Substitutions in a nanobody directed at methylated-DNA--[protein]-cysteine S-methyltransferase

The target is methylated-DNA--[protein]-cysteine S-methyltransferase: MSDVPEGTPFQMAVWAELLRIPRGEVRTYTQIAAAIGRPNATRAVANACGANPDAPRVPCHRVVRSDGGLGGYSGPGGIATKRRMLREEGADID

The starting nanobody, numbered sequentially along its chain, is: QVQLQESGGGLVQAGGSLRLSCAASGRITINYNMGWFRQAPGKEREFVAAIGGISRKTKYVDSVKGRFTISRDNSKNTVYLEMNSLKPEDTAVYYCGARNLGPLSEFTEENVLYWGQGTQVTVSS

Structure prediction before any mutation:
């Protein structure tokens, strides 16, 4: 059982969903919003991903925009680190 | 919830062409990798082609390269398989499948989340 970091109920729902994303896969922010029952909350999902206190164990780098853009990454190195981690995991992002 | 529906199958002479369509209920073609599998009578279902939801890369089984083309139209939420120079050995039920965004090299029957019902393609000699 993976421990979800403490946060608001919404944040914890997002982070729990992130923990289900296997290495090599990605989800879109829209998919995460739908998965937690809040399909209109895509921006709030992105904010929760950015507030993730335990990257990369809670793999917020595995969430991208539906138009193919990476979005943001709050971890060290920003988007460059996110792209590198996704490439190392074999994700088919570009 | 995603539903996939294939169409465009039928009976065609060897050397002929068909275009299969896979219409989805939802925003499927951007949020998922999409692919086609086929199952001939008495055989296991096998991979045919895949297209990435984000990367737009394509992958084909060797036996169809140069003859089949997978494409997508995101505005119609539809994936196509254009099949040219058809051979009797292409006879099968063709299934559309969707999986989570990930490596196309790992697009396998095991990781398909949503399947269509299948459309029959019969190539007569």

All structures and effects on binding are computed by a prediction model, not measured.

1. The Y32G/S55T pair is predicted to compromise affinity severely, leaving the starting design as the incumbent. In the binder, Y32 of CDR1 only grazes target Q31, while S55 of CDR2 hydrogen-bonds to target D92 and rests against D92 and D94. Glycine removes an aromatic ring and threonine adds a methyl branch. The model cannot place this design reliably, and either substitution could be responsible.

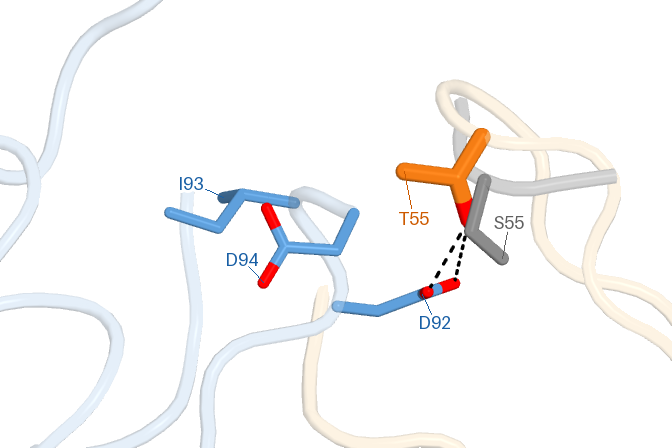
S55T beside target D92, I93 and D94, with the old side chain in gray, the new one in orange and target residues in blue. In every panel, a dashed line is a polar contact in that particular model; the text follows the consensus of the predictions, so the two can differ.

2. Given S55K/R99H, the model expects greatly diminished binding. Lysine replaces the small hydroxyl group that bonds to target D92. In CDR3, a shorter and mostly neutral histidine replaces the arginine that forms a salt bridge with target E25. No dependable complex emerges, despite the positive charge offered to the target's aspartates.

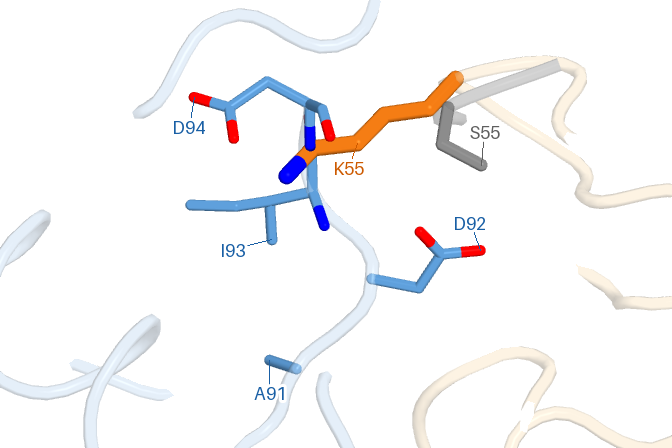
S55K laid onto the incumbent's pose, near target D92, I93 and D94.

3. Bearing G52H, the binder is predicted to bind more strongly, and this design becomes the incumbent. The CDR2 glycine scarcely reaches target D92, whereas histidine lies against target D92 and I93 and hydrogen-bonds to the backbone of A91. Binder S55 trades its earlier contacts with target D92 for a bond to that residue's backbone, and binder L104 gains a backbone hydrogen bond to D92. The ring probably fills unused space while supplying a polar partner.

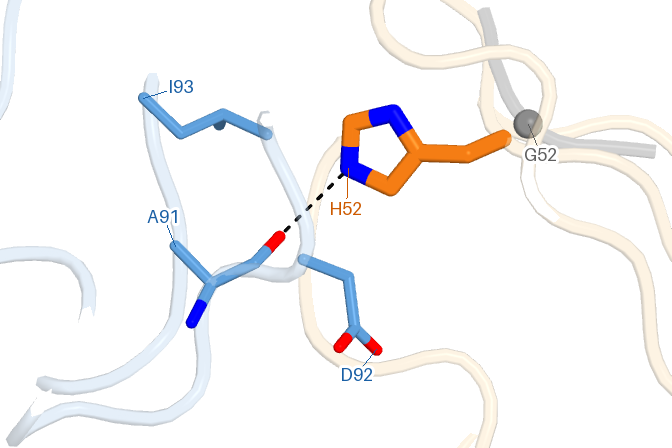
G52H with target A91, D92 and I93.

4. What N31I/R99Y produces is much weaker predicted binding, with no reliable bound arrangement. Binder N31, in CDR1, hydrogen-bonds to target T28 and meets target Q31 through packing and a backbone hydrogen bond. Isoleucine has no polar side-chain group, and tyrosine cannot form the salt bridge to target E25, but their separate costs are unknown.

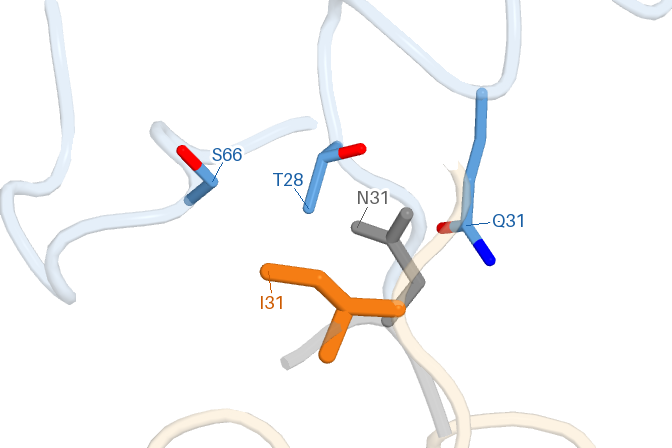
N31I with target T28, Q31 and S66.

5. The computed effect of L101Y/P103I on binding is strongly unfavorable. In the incumbent's CDR3, L101 touches target V26 and shares a backbone-to-backbone hydrogen bond with it, while P103 sits against target G24. Added bulk and the loss of proline's rigidity might disturb this close fit, although the new complex is too uncertain to show it.

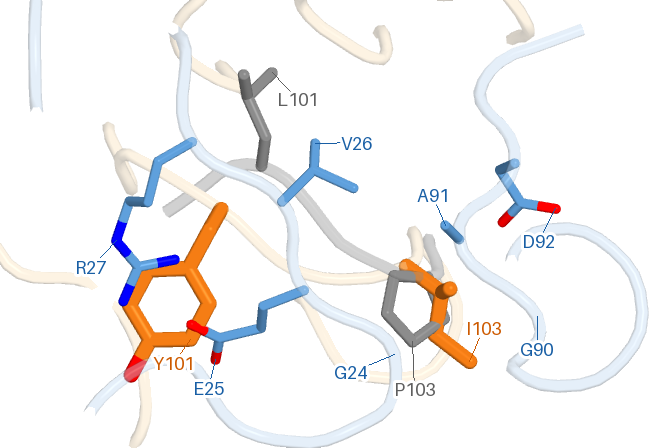
L101Y/P103I laid onto the incumbent's pose, near target G24, V26 and G90.

6. For N100H, the prediction is essentially no difference, so the incumbent stays. Asparagine and histidine at this CDR3 position both lean on target R27, which suggests that there is room for a ring.

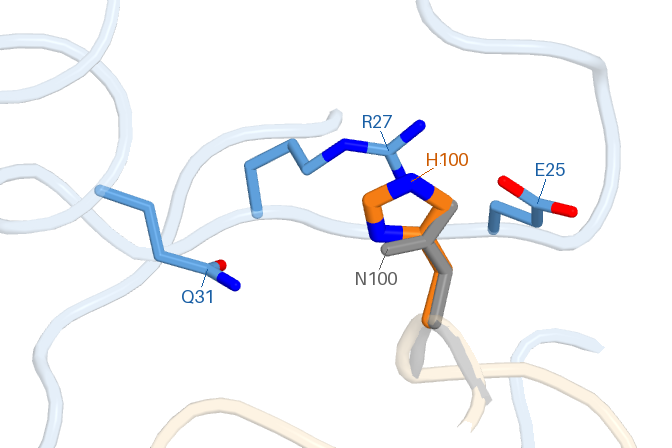
N100H with target E25, R27 and Q31.

7. The R99K substitution sharply compromises predicted affinity, and the model finds no convincing way to dock the binder. Lysine keeps the positive charge, so charge alone appears insufficient opposite target E25. Arginine's longer reach and its flat guanidinium group, which can donate several hydrogen bonds, probably matter to the salt bridge.

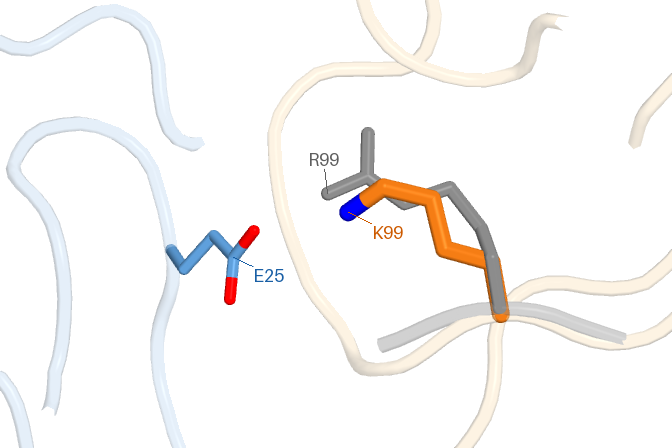
R99K laid onto the incumbent's pose, opposite target E25.

8. Given N31D, the model expects improved binding, and the substitution joins G52H in the incumbent. Aspartate has nearly the shape of asparagine but carries a negative charge. It keeps the hydrogen bond to target T28, along with the packing and backbone bond to target Q31, so the contacts do not explain the gain.

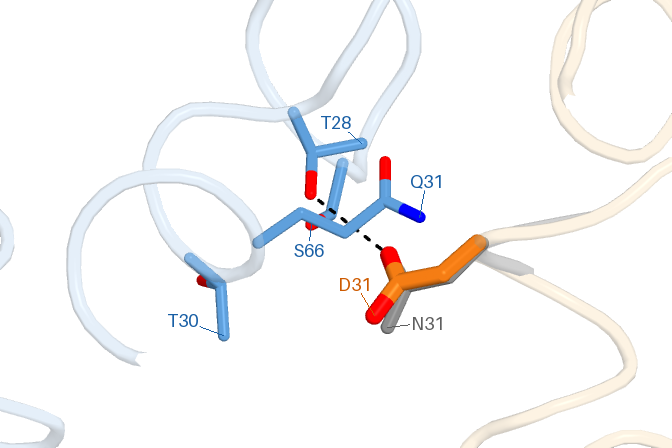
N31D with target T28, T30, Q31 and S66.

9. Bearing P103V, the binder is predicted to bind less strongly. Valine touches target G24 and G90 just as proline does and adds a backbone-to-backbone hydrogen bond with G24, while binder H52 gains a bond to the backbone of target D92. These additions do not account for the decline. Proline may be valuable because it restrains the shape of CDR3.

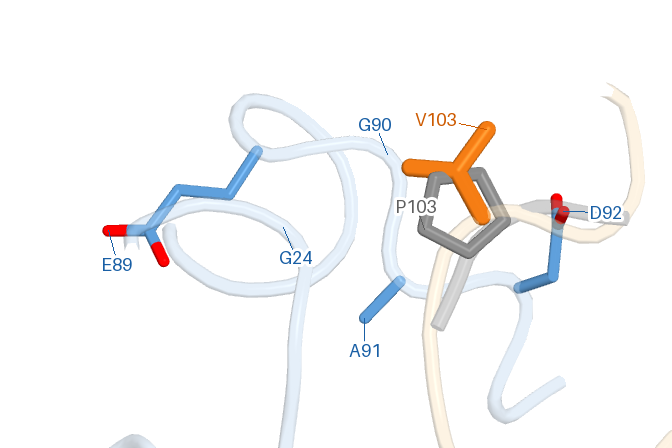
P103V with target G24, G90 and D92.

10. What K57Y produces in the model is far weaker binding. The incumbent's lysine reaches from CDR2 to hydrogen-bond with the backbone of target D94. The tyrosine design has no trustworthy placement, but a flexible, positive side chain plausibly suits this acidic stretch better than a neutral ring.

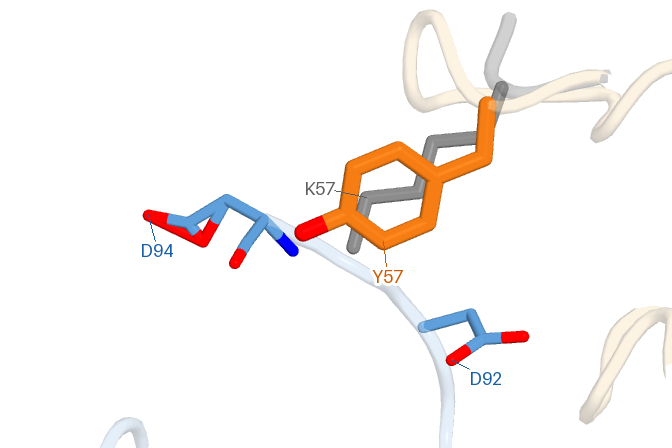
K57Y with target D92 and D94.

11. The predicted effect of L101F is highly unfavorable, and the binder's position becomes uncertain. Phenylalanine is hydrophobic like leucine, but larger and flatter. It may fit poorly against target V26 and strain the backbone pairing there, a reading also consistent with the tyrosine in design 5.

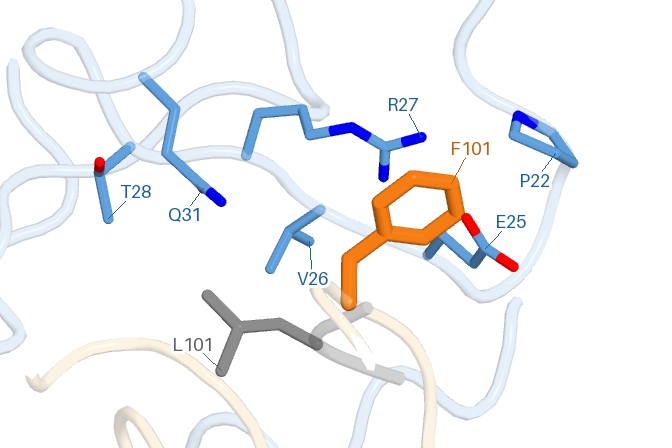
L101F laid onto the incumbent's pose, near target E25, V26 and R27.

12. For Y32L/L104R, the computed call is far worse. Leucine grazes target Q31 as tyrosine does. In CDR3, arginine exchanges the backbone hydrogen bond to target D92 for bonds to the backbones of target R87 and G90, and lies against G90 and D92. Binder I28 and I30 also gain packing. However, binder D31 loses its backbone bond to target Q31, and binder H52 loses its bond to target A91 and its packing against D92. The new contacts may come at the expense of more useful ones.

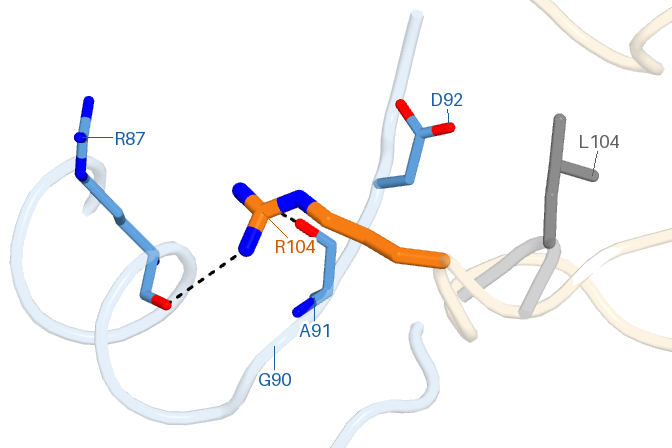
L104R with target R87, G90 and D92.

13. The D31Q/S55N pair greatly compromises predicted affinity. The binder's new glutamine touches target T28, Q31 and S66 but lacks the hydrogen bond to T28, and its new asparagine stays against target I93 without serine's bond to the D92 backbone. Although binder I54 gains contact with target I93, binder H52 loses its hold on A91, D92 and I93. This disruption of CDR2 may explain the loss, but neither substitution is tested alone.

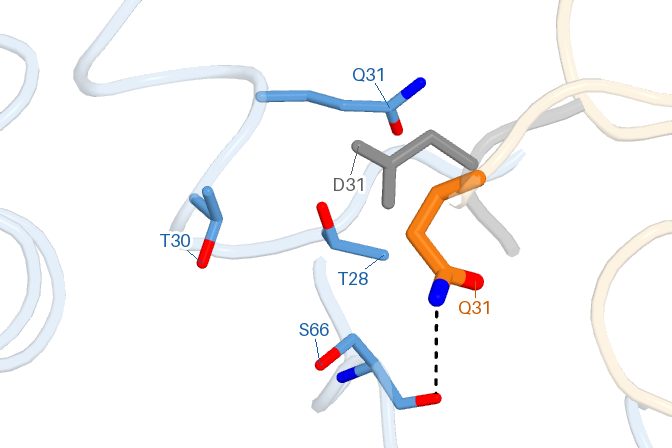
Binder substitution D31Q with target T28, Q31 and S66.

14. Given N100H/L104V, the model expects improved binding, and both substitutions enter the incumbent. Histidine stays against target R27 but gives up a hydrogen bond that asparagine now makes to target E25, and valine preserves the backbone bond to target D92. Binder D31 gains a hydrogen bond to target S66, while binder I54 leaves S66 and binder K57 loses its bond to target D94. The neutral result for N100H in design 6 points toward valine, but that comparison predates N31D, so the credit remains with the pair.

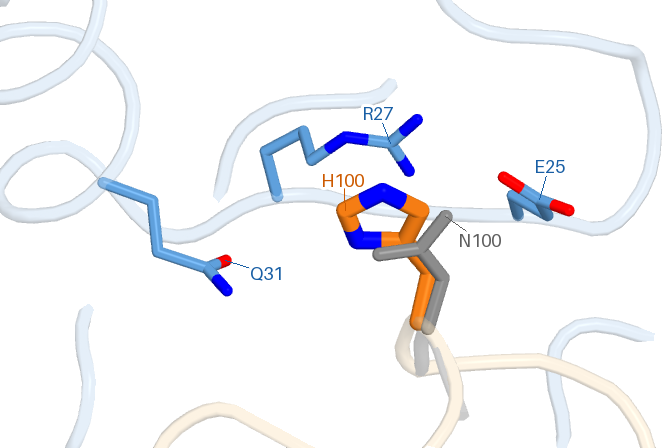
N100H beside target E25, R27 and Q31.

15. Bearing I54E/R99Y, the binder is expected to bind much less strongly, and no credible complex results. Glutamate puts a charge where the CDR2 isoleucine rests on target G68, next to the acidic D67. Tyrosine again removes the positive partner of target E25. Either change could be costly.

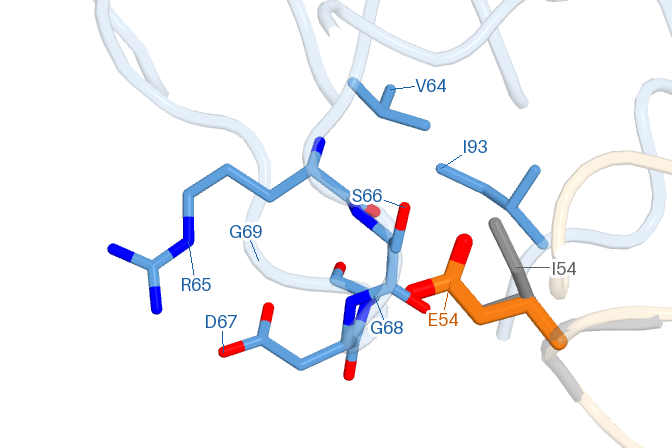
I54E laid onto the incumbent's pose, near target S66, D67, G68 and I93.

16. What H52Y/G102M produces is far weaker modelled binding. Binder H52 now hydrogen-bonds to the backbones of target A91 and D92, a geometry that tyrosine is unlikely to copy. G102, in CDR3, lightly contacts target G24, E25 and G90 through D92, so methionine may have little room. Crowding remains an inference, because the model cannot settle on a placement.

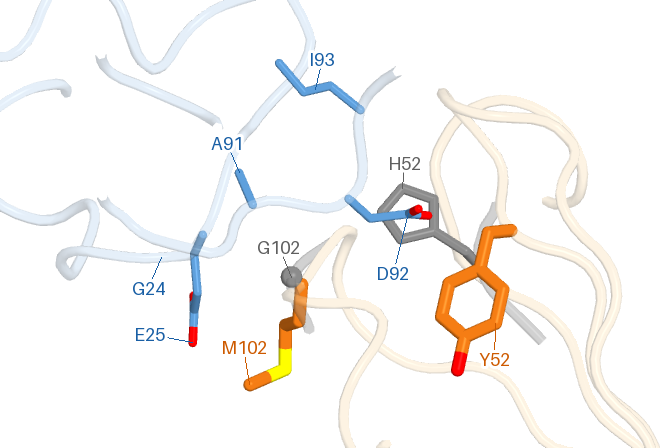
H52Y/G102M with target G24, E25, A91, D92 and I93.

17. The computed effect of Y32R/R99H is markedly unfavorable. Arginine at binder position 32 only brushes target Q31, as tyrosine does. Histidine at 99 hardly reaches target E25, so the salt bridge disappears, and binder I30 loses contact with target S66. The missing bridge is a likely cause in view of design 7, although Y32R may contribute.

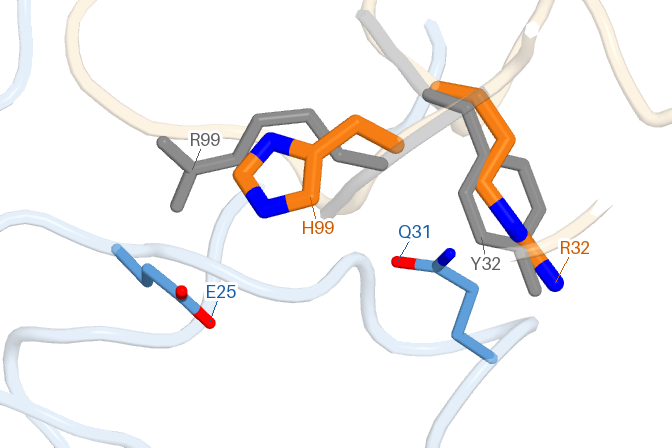
Y32R/R99H with target E25 and Q31.

18. For D31T, the prediction is little or no difference, and the incumbent keeps aspartate. Threonine gives up the hydrogen bonds to target T28 and S66 but nestles against both, and it retains the backbone bond to target Q31. Binder K57 regains its bond to the backbone of target D94. The side-chain hydrogen bonds at position 31 therefore seem replaceable.

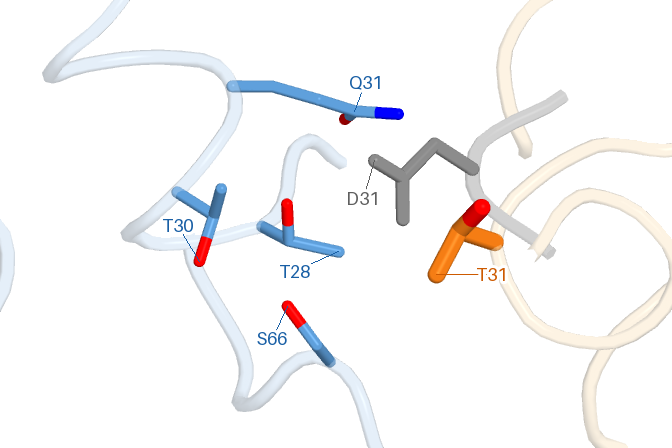
D31T with target T28, Q31 and S66.

19. The D31E/H100Y pair boosts predicted affinity and is carried forward. Glutamate rests against target T28 and S66 without aspartate's hydrogen bonds to them, and keeps the backbone bond to target Q31. Tyrosine spans target R27 and Q31, where histidine meets only R27, and binder K57 recovers its bond to the backbone of target D94. The broader aromatic contact may help, but the two substitutions cannot be separated.

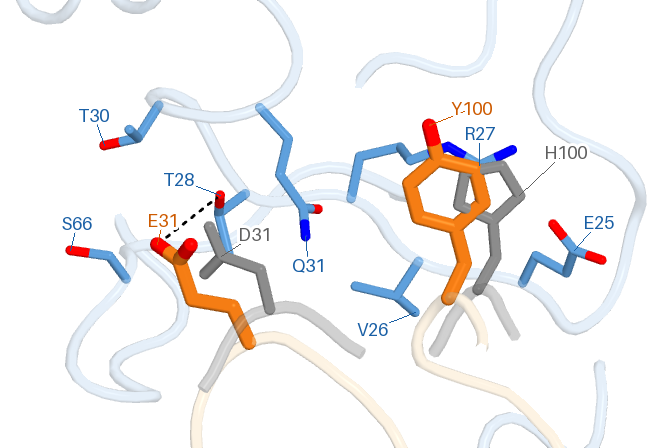
D31E/H100Y with target R27, T28, Q31 and S66.

The best design overall is design 19, which differs from the start by N31E/G52H/N100Y/L104V and is predicted to bind far better, with a confidently modelled interface. Its sequence is: QVQLQESGGGLVQAGGSLRLSCAASGRITIEYNMGWFRQAPGKEREFVAAIHGISRKTKYVDSVKGRFTISRDNSKNTVYLEMNSLKPEDTAVYYCGARYLGPVSEFTEENVLYWGQGTQVTVSS

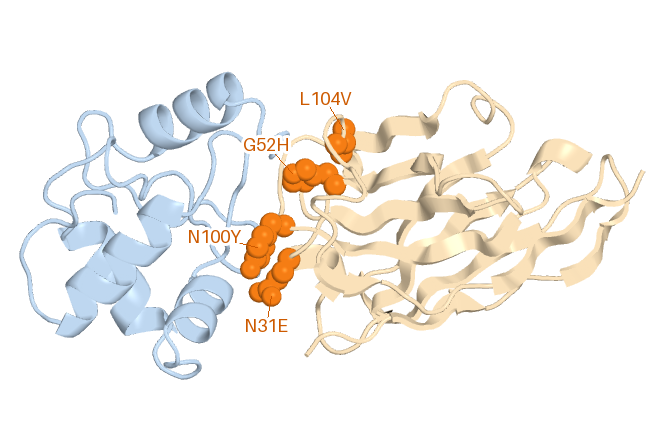
The whole final complex, with the target in pale blue, the binder in pale orange and the side chains that differ from the start as orange spheres.

The predictions favor a binder that grips two target loops, G24 to T28 and G90 to D94, with much of the hydrogen bonding directed at their backbones. Along the first, they favor arginine at binder position 99 for the salt bridge to target E25, leucine at 101 against target V26 and proline at 103 against target G24. Position 100 accepts a ring over target R27, with tyrosine also reaching the helical Q31.

Along the second, acidic loop, they favor histidine at binder position 52 and lysine at 57, which in the final complex also forms a salt bridge with target D92. Serine at 55 and valine at 104 hydrogen-bond here too, though the evidence for them comes only from paired substitutions, as it does for Y32, I54 and G102. Binder position 31 is more permissive: aspartate improves on asparagine, threonine roughly matches aspartate, and glutamate serves alongside Y100.

The predictions argue against replacing binder R99, even with lysine, against aromatic rings at 57 or 101, and against changes that loosen H52 from the target. Extra contacts alone do not ensure better predicted binding, as P103V shows.